# Minibinder mutations against a GAF domain-containing protein

The target was a GAF domain-containing protein from Catellatospora sp. TT07R-123.

Target sequence: MRSTVRFARVLFSAHSASVFLHRPDSETLVLEATSEQYADSILGIEMPSSQGIAGWVFQTGESIIADELDTAPQFSRDVAEKTGYLPRCILATPLETDGVVFGVVEVLDPTTPIVDSMQTLELLQELSRQCCSSLAALNVLNDDMVGSRFSLERLLQHVKYLSSLEDPAAQDFLRALESATDAYVRR

Starting minibinder: SYDHLTEEEKIVEMVKVYFRMLVIEGEINMIKAIIRVVKFHIKKAKAVKKKSGAHKKFIKALEAFLADLKEILAEKEEEHEELDETLEAIAAAN

Computed backbone of the complex, before any changes:
């Protein structure tokens, strides 16, 4: 998520970009990533999943360009005060997989011309879809990474050697290793 | 330099860098998870009082794996930082 907010800030020439993720057990949105310079002080801030622009996007599954915030019924000054910045314009889109919204991307004060706002919103929606897609499909861009190939071979040699050991503790380790890596493979 | 790129070409190059950064972030997170497992099992294995020759080999194998994992992690974190700088350079080009 950190690269997504950095890319979004740069792409839209914005003040900042942020990702909120849904916590179902508390029905909150949590600030998971931000490009704000003071990120350490605001990461992990929680808000009701119905509050503000992010809450509206989460609840409706709809994207929004909100450039008249003084009159926008979805805007919450309380959320802006928690993050320490009062924007003039918010661009936001849902993060979803298999038709289920699990988060929101927000972009604050983009400097891209608003006259092309539908194209800008479509670009953010596409970025959000790519962020949620399988990383394996992205490897098509790929084969200049000779250093990464050598690193993988070194790691595989260690696993192969550990597999050859007769110590039962090695088998316990290999089971723990397989369990820990399954979450990344299945994503 | 990126100053020769059209706006469309800049967007294409930024997207390529971004996708590469996503792949590296996934790799970093997986390597960190593996390091946690290796460190736990080194600590567990060293706590055993009766150490056979096979058990000593296992500890040394885990320590060698950890050393290489840490080296690879540092390389991936450096590559990620370089890509982040490249992203900013493309965006700043006219």
């Amino acid at each position: 998520m950190r690269s997504t907010v950095r890319f979004a800030r740069v792409l839209f020439s914005a003040h900042s970009a942020s990702v909120f993720l849904h916590r179902p057990d508390s029905e909150t949105l949590v600030l998971e990533a931000t490009s704000e310079q003071y990120a350490d002080s605001i990461l992990g801030i929680e808000m009701p999943s119905s509050q503000g622009i992010a809450g509206w996007v989460f609840q409706t599954g709809e994207s929004i360009i909100a450039d008249e915030l003084d009159t926008a019924p979805q805007f919450s000054r309380d959320v802006a005060e928690k993050t320490g910045y009062l924007p003039r314009c918010i661009l936001a889109t849902p993060l979803e997989t298999d038709g289920v919204v699990f988060g929101v991307v927000e972009v604050l004060d983009p400097t891209t011309p608003i006259v092309d706002s539908m194209q800008t919103l479509e670009l953010l929606q596409e970025l959000s879809r790519q962020c949620c897609s399988s990383l394996a499909a992205l490897n098509v861009l790929n084969d200049d990474m000779v250093g990464s190939r050598f690193s993988l071979e070194r790691l595989l040699q260690h696993v192969k050697y550990l597999s050859s050991l007769e110590d039962p503790a090695a088998q316990d380790f290999l089971r723990a290793l397989e369990s820990a890596t399954d979450a990344y493979v299945r994503r | 330099s990126y100053d020769h790129l059209t706006e469309e070409e800049k967007i294409v190059e930024m997207v390529k860098v971004y996708f590469r950064m996503l792949v590296i972030e996934g790799e970093i997170n997986m390597i960190k998870a593996i390091i946690r497992v290796v460190k736990f099992h080194i600590k567990k294995a060293k706590a055993v009082k009766k150490k056979s020759g096979a058990h000593k080999k296992f500890i040394k194998a885990l320590e060698a794996f950890l050393a290489d994992l840490k080296e690879i992690l540092a390389e991936k974190e450096e590559e990620h930082e370089e890509l982040d700088e490249t992203l900013e350079a493309i965006a700043a080009a006219n």

Every structure and binding outcome here came from a computer prediction, and none was measured in an experiment.

## 1. p.Leu87Arg

The first mutant, p.Leu87Arg, was expected to be a weaker binder than the starting design. Leu87, in the binder's second helix, had rested against the target's Phe7. With arginine there, the binder could not be placed reliably, perhaps because a long, charged side chain suited this hydrophobic spot poorly. The starting sequence remained the working design.

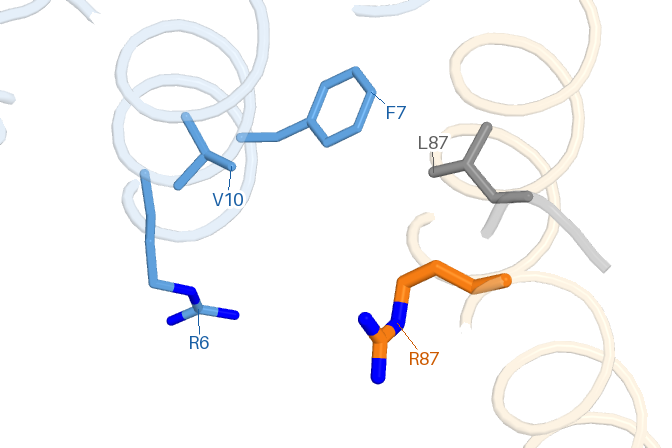
The p.Leu87Arg site, with the old side chain in gray, the new one in orange, and target Arg6, Phe7 and Val10 in blue. These views use one predicted model apiece and draw its polar contacts as dashes; the description keeps to bonds found in a majority of the models.

## 2. p.Glu71Gln

The mutation p.Glu71Gln was expected to make little difference. Glu71, in the binder's second helix, had formed a salt bridge with target Arg154, which the neutral glutamine only grazed. That charge pair seemed dispensable, possibly because binder Asp68 also paired with Arg154. The working design kept its glutamate.

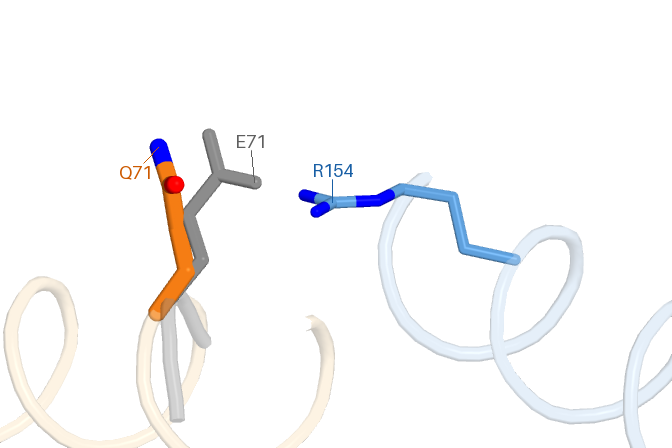
Binder mutation p.Glu71Gln beside target Arg154.

## 3. p.Val37Phe and p.Val38Asp

Together, p.Val37Phe and p.Val38Asp were expected to hurt, and both were dropped. The two valines, in the binder's first helix, had touched target Phe173, with Val37 also reaching target Ala176. The mutant gave no dependable model of the complex. Either crowding by the new ring or burial of the aspartate's charge could have been responsible, but the two were not tested separately.

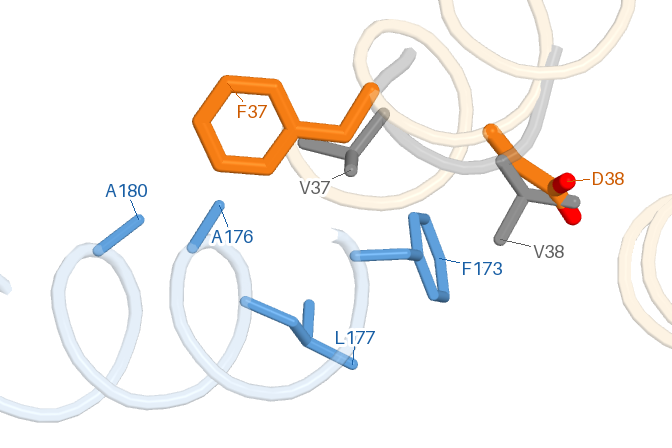
The p.Val37Phe and p.Val38Asp sites with target Phe173, Ala176, Leu177 and Ala180.

## 4. p.Ile24Thr and p.Asn29Asp

A mutant carrying p.Ile24Thr and p.Asn29Asp was expected to bind about as well as the working design. In the binder's first helix, neither Ile24 nor Thr24 made lasting contact with the target. Binder residue 29 kept its hydrogen bond to target Tyr184, which made sense for a bond formed through the backbone. The aspartate also leaned against that tyrosine, but the pair was not kept.

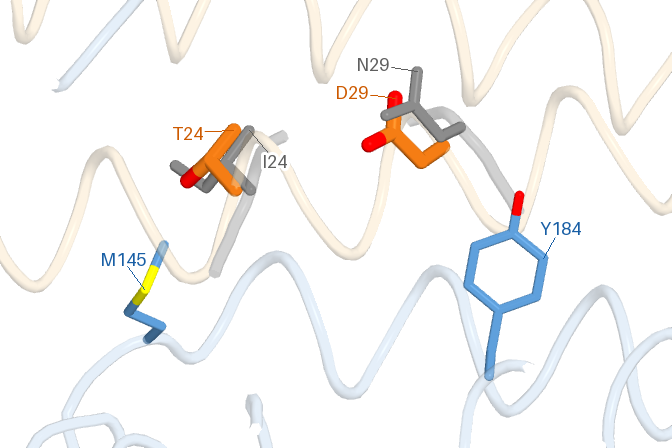
Binder mutations p.Asn29Asp and p.Ile24Thr with target Met145 and Tyr184.

## 5. p.Leu87Tyr

With p.Leu87Tyr, the design was expected to be a weaker binder. The leucine's contact with target Phe7 again gave way to an uncertain complex. Since both tyrosine and arginine fared poorly, this second-helix position appeared to prefer a compact, nonpolar side chain to a larger one with a polar tip. Leucine stayed.

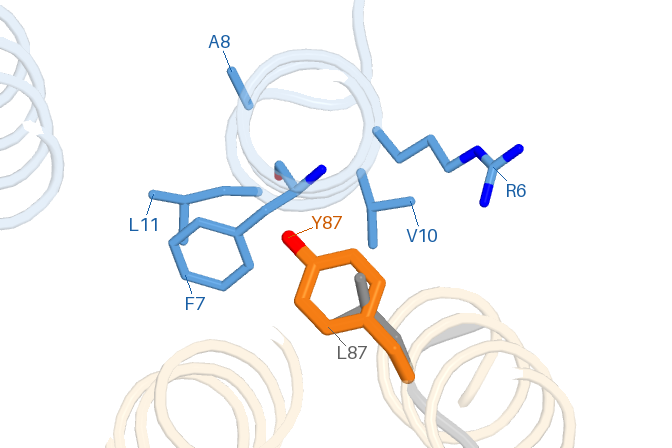
The p.Leu87Tyr mutant overlaid on the earlier design's pose, near target Arg6, Phe7, Val10 and Leu11.

## 6. p.Phe19Met and p.Glu25Tyr

Combining p.Phe19Met with p.Glu25Tyr was expected to leave binding much the same. In the binder's first helix, Met19 covered target Gln130 and Leu141 as phenylalanine had, one hydrophobic side chain standing in for another. Binder Glu25 had hydrogen-bonded to target Ser3, whereas Tyr25 found no consistent partner. The contacts did not explain why that loss cost so little. Neither mutation was carried forward.

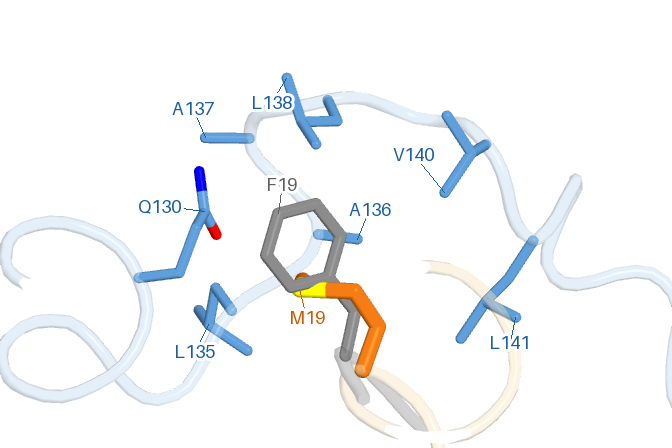
The p.Phe19Met site among target residues including Gln130, Leu138 and Leu141.

## 7. p.Glu27Arg and p.Lys76Leu

The pair p.Glu27Arg and p.Lys76Leu was expected to help greatly, and this mutant became the working design. Glu27, in the binder's first helix, had lacked a stable partner. Arg27 hydrogen-bonded to target Ser148 and the backbone of Val140 and Asn142, and lay against Val140 and Phe150. In the second helix, binder residue 76 traded a hydrogen bond to Ser148 for hydrophobic contact with Phe150.

Arginine is well suited to donating hydrogen bonds to a loop's backbone carbonyls, and leucine to covering an aromatic ring. The two plausibly secured this target loop together, though neither could be credited alone. Elsewhere, binder Arg20, Met21 and Glu25 gained hydrogen bonds to target Val146, Ser3 and Arg2, respectively, while binder Leu69 and Ile72 lost their packing against target Leu155 and Ser151.

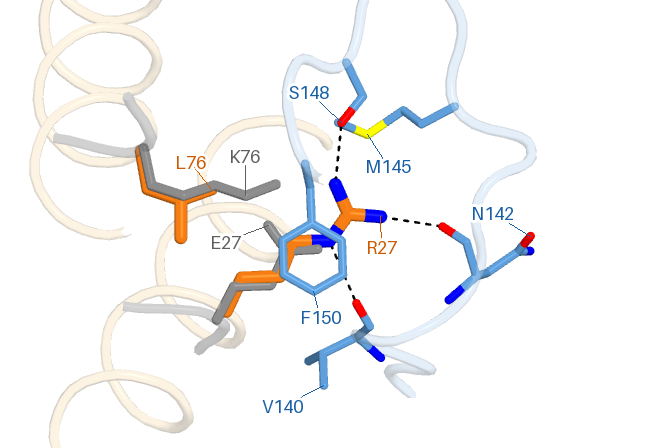
The p.Glu27Arg and p.Lys76Leu sites with target Val140, Asn142, Met145, Ser148 and Phe150.

## 8. p.Phe19Leu and p.Arg20Met

No real change was expected from p.Phe19Leu with p.Arg20Met. Binder Leu19 lost the contact that phenylalanine had made with target Gln130. Next door in the first helix, Arg20 had touched target Met145 and hydrogen-bonded to the backbone of Val146, while Met20 simply rested on Val146. A new contact between binder Ile31 and target Phe150 may have offset the losses. The working design stayed as it was.

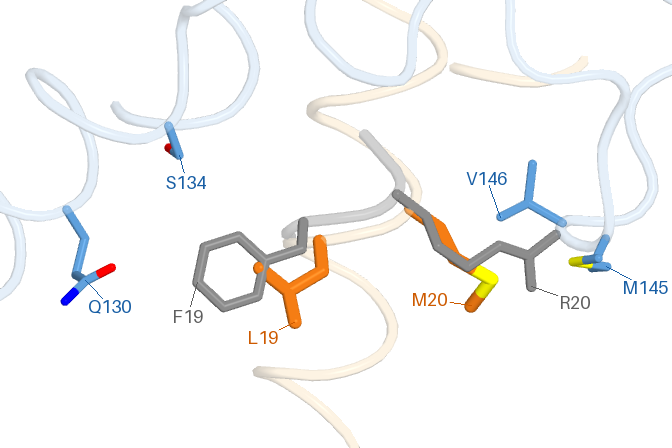
Binder mutations p.Arg20Met and p.Phe19Leu with target Gln130, Ser134, Met145 and Val146.

## 9. p.Val37Trp and p.Phe58Trp

The mutant with p.Val37Trp and p.Phe58Trp was expected to be a far weaker binder and was set aside. Phe58, in the binder's second helix, had nestled among target Leu162, Leu165, Ala169, Ala170 and Phe173, while binder Val37 met Phe173 and Ala176 from the first helix. With both replaced, no trustworthy binding arrangement emerged. The closely packed patch probably lacked room for two tryptophans, although either might have done most of the damage.

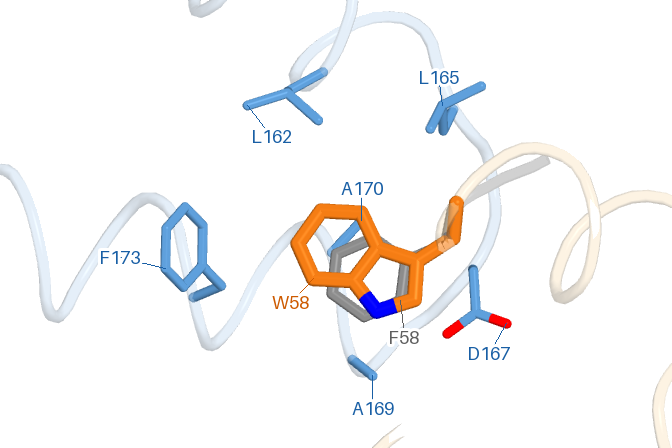
The p.Phe58Trp site with target Leu162, Leu165, Asp167, Ala169, Ala170 and Phe173.

## 10. p.His80Gln

The mutation p.His80Gln was expected to help, and it joined the working design. His80, in the binder's second helix, had hydrogen-bonded to target Ser3, whereas Gln80 lay against target Arg2. That arginine gained a salt bridge with binder Asp84, lost one with binder Glu77, and no longer sat close to the positive charge of binder Lys32. The benefit may have come from this rearrangement of charges more than from the glutamine's own contact.

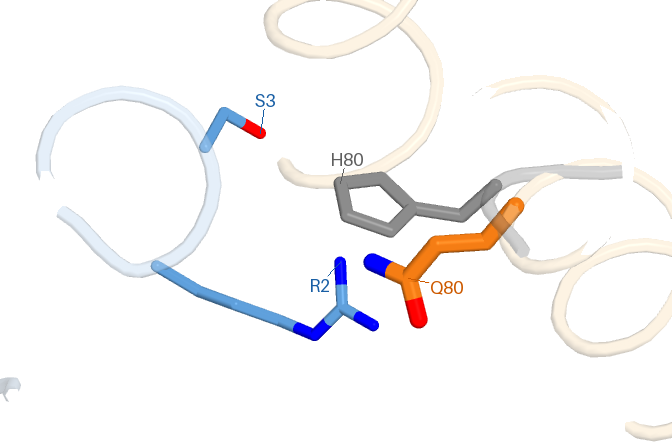
Binder mutation p.His80Gln beside target Arg2 and Ser3.

## 11. p.His41Met and p.Leu62Tyr

Introducing p.His41Met and p.Leu62Tyr was expected to hurt badly. Binder His41, in the first helix, and Leu62, in the second, had both touched target Phe173. In the mutant the binder shifted: Met41 met target Leu177 instead, and Tyr62 kept Phe173 but exchanged target Leu162 for Leu155 and His158. Binder Arg20, Val23 and Ile24 all lost hold of target Met145. The bulkier tyrosine may have forced the move, though the methionine could also have contributed. Neither was retained.

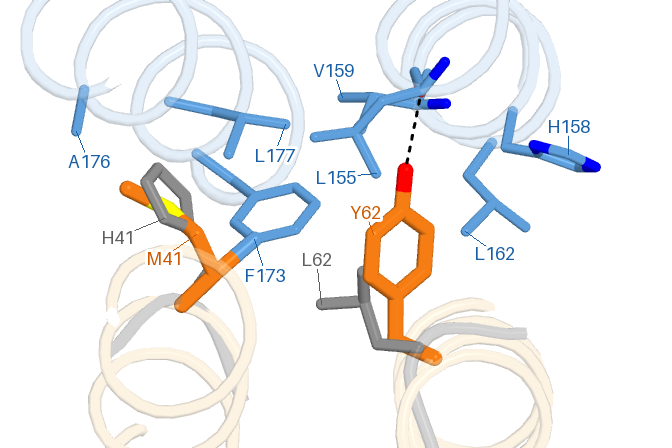
The p.Leu62Tyr and p.His41Met sites, with the old binder overlaid on the new pose, near target Leu155, His158, Leu162, Phe173 and Leu177.

## 12. p.Phe19Tyr

The single mutation p.Phe19Tyr was expected to be roughly neutral. In the working design, binder Phe19 now only brushed target Gln130 and Ser134. Tyr19 settled against target Leu138, as did binder Val23, but extra packing there apparently added little. The mutation was not adopted.

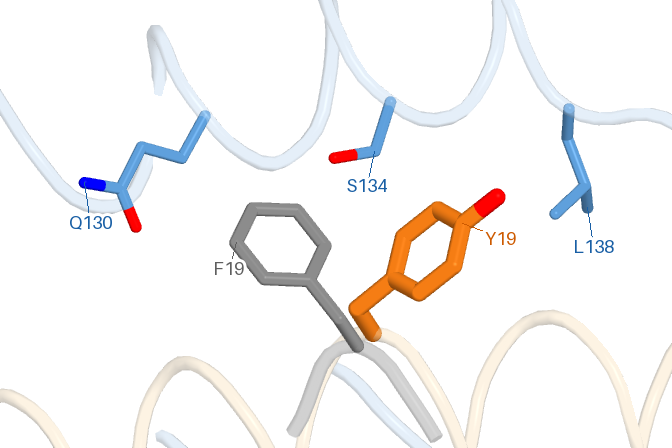
The p.Phe19Tyr site with target Gln130, Ser134 and Leu138.

## 13. p.Leu62Phe

With p.Leu62Phe, a weaker binder was expected. Phenylalanine touched the same target residues as leucine, Leu162 and Phe173, but contacts changed elsewhere. Binder Leu69 regained target Leu155, while binder Val23, Arg27 and His55 lost packing against target Met145, Phe150 and Asp167, respectively. Taken with the earlier tyrosine, this suggested that a ring at position 62 was too bulky to let the rest of the interface settle. Leu62 remained.

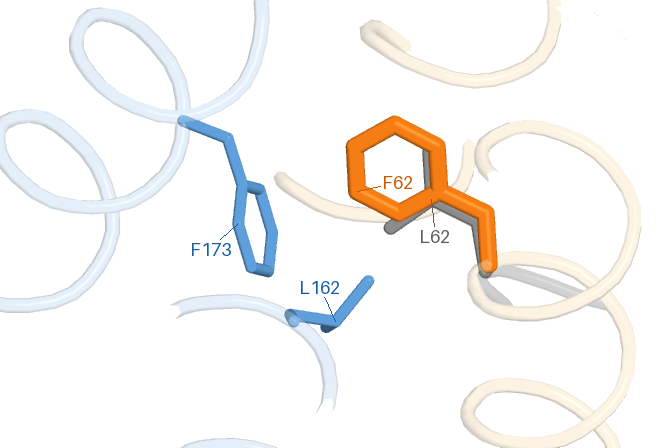
Binder mutation p.Leu62Phe beside target Leu162 and Phe173.

## 14. p.Val23Asn and p.Glu88Pro

The pairing of p.Val23Asn and p.Glu88Pro was expected neither to help nor to hurt. Binder Val23 had touched target Met145, whereas Asn23 met target Val146 and hydrogen-bonded to the backbone of Leu138 and Asn139. In the binder's second helix, Pro88 gave up the glutamate's salt bridge with target Arg9 and scarcely reached Val10. Proline also tends to disrupt helices, so gains and losses may have cancelled. Both mutations were left behind.

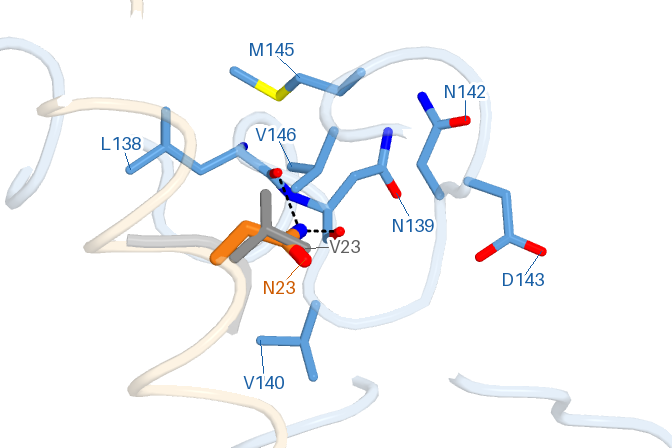
The p.Val23Asn site among target residues including Leu138, Asn139, Met145 and Val146.

## 15. p.Phe19Arg

The p.Phe19Arg mutant was expected to be a stronger binder and became the working design. Where phenylalanine had only skimmed the surface, binder Arg19 hydrogen-bonded to target Gln130, Ser133 and Ser134. Nearby, binder Val15 gained contact with Gln130, and binder Tyr18 exchanged target Leu127 for Cys131 and Ser134. This polar stretch of target helix seemed to reward a long hydrogen-bond donor, whereas methionine, leucine and tyrosine had offered packing at most.

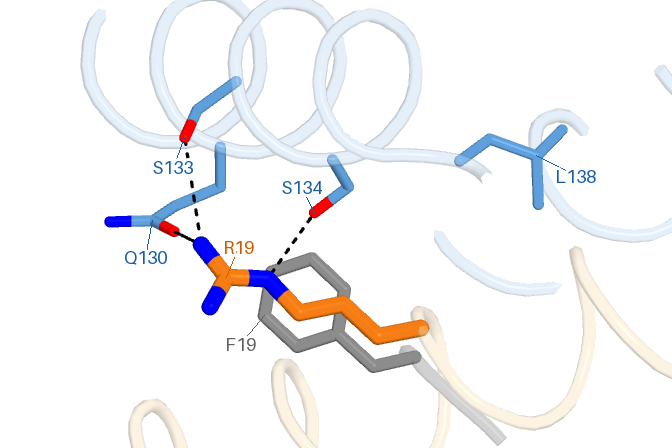
Binder mutation p.Phe19Arg with target Gln130, Ser133, Ser134 and Leu138.

## 16. p.Leu69Val

Binding was expected to be essentially unchanged by p.Leu69Val. At this position in the binder's second helix, both leucine and valine made only glancing contact with target Leu155, so shortening the side chain probably sacrificed little. The working design kept Leu69.

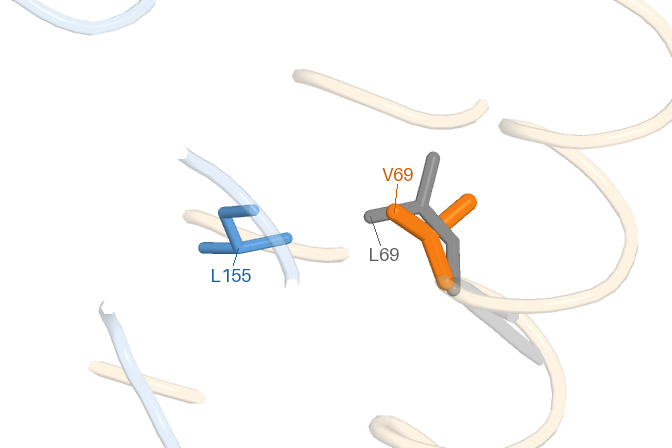
The p.Leu69Val site beside target Leu155.

## The final design

The best design overall carried p.Phe19Arg, p.Glu27Arg, p.Lys76Leu and p.His80Gln. It was expected to be a far stronger binder than the starting design, and its interface was predicted with confidence.

Final sequence: SYDHLTEEEKIVEMVKVYRRMLVIEGRINMIKAIIRVVKFHIKKAKAVKKKSGAHKKFIKALEAFLADLKEILAELEEEQEELDETLEAIAAAN

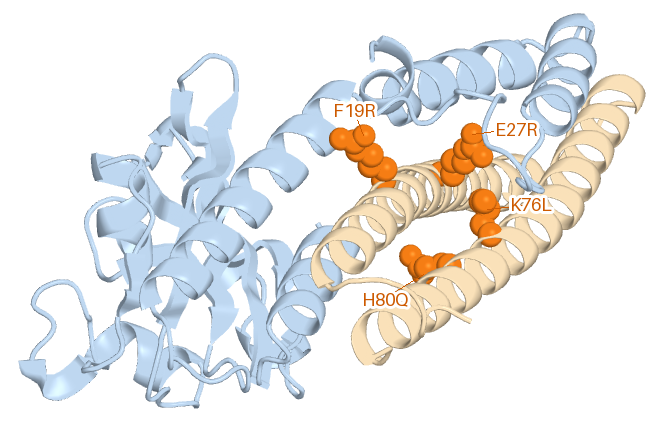
The whole final complex, with the target in pale blue, the binder in pale orange, and side chains that differ from the start as orange spheres.

## What this target wants from a binder

The predictions favored a close, largely hydrophobic fit around target Leu162 and Phe173, supplied by binder Val37, Val38, His41, Phe58, Leu62 and Phe65. Every mutant that added bulk or charge there was expected to hurt, although only position 62 was changed on its own. A second patch, around target Phe7 and Val10, held binder Met14, Tyr18 and Leu87, with leucine preferred to arginine or tyrosine at 87.

Beyond those patches, the predictions favored arginine at binder position 19, facing target Gln130, Ser133 and Ser134. They also favored arginine at 27 together with leucine at 76, engaging the target loop's backbone and Phe150, and glutamine at 80 beside target Arg2. Binder positions 69 and 71 tolerated conservative changes.

Overall, the models favored keeping larger rings and new charges out of the packed hydrophobic patches, while giving loosely engaged positions long side chains able to hydrogen-bond with the target's polar groups and exposed backbone.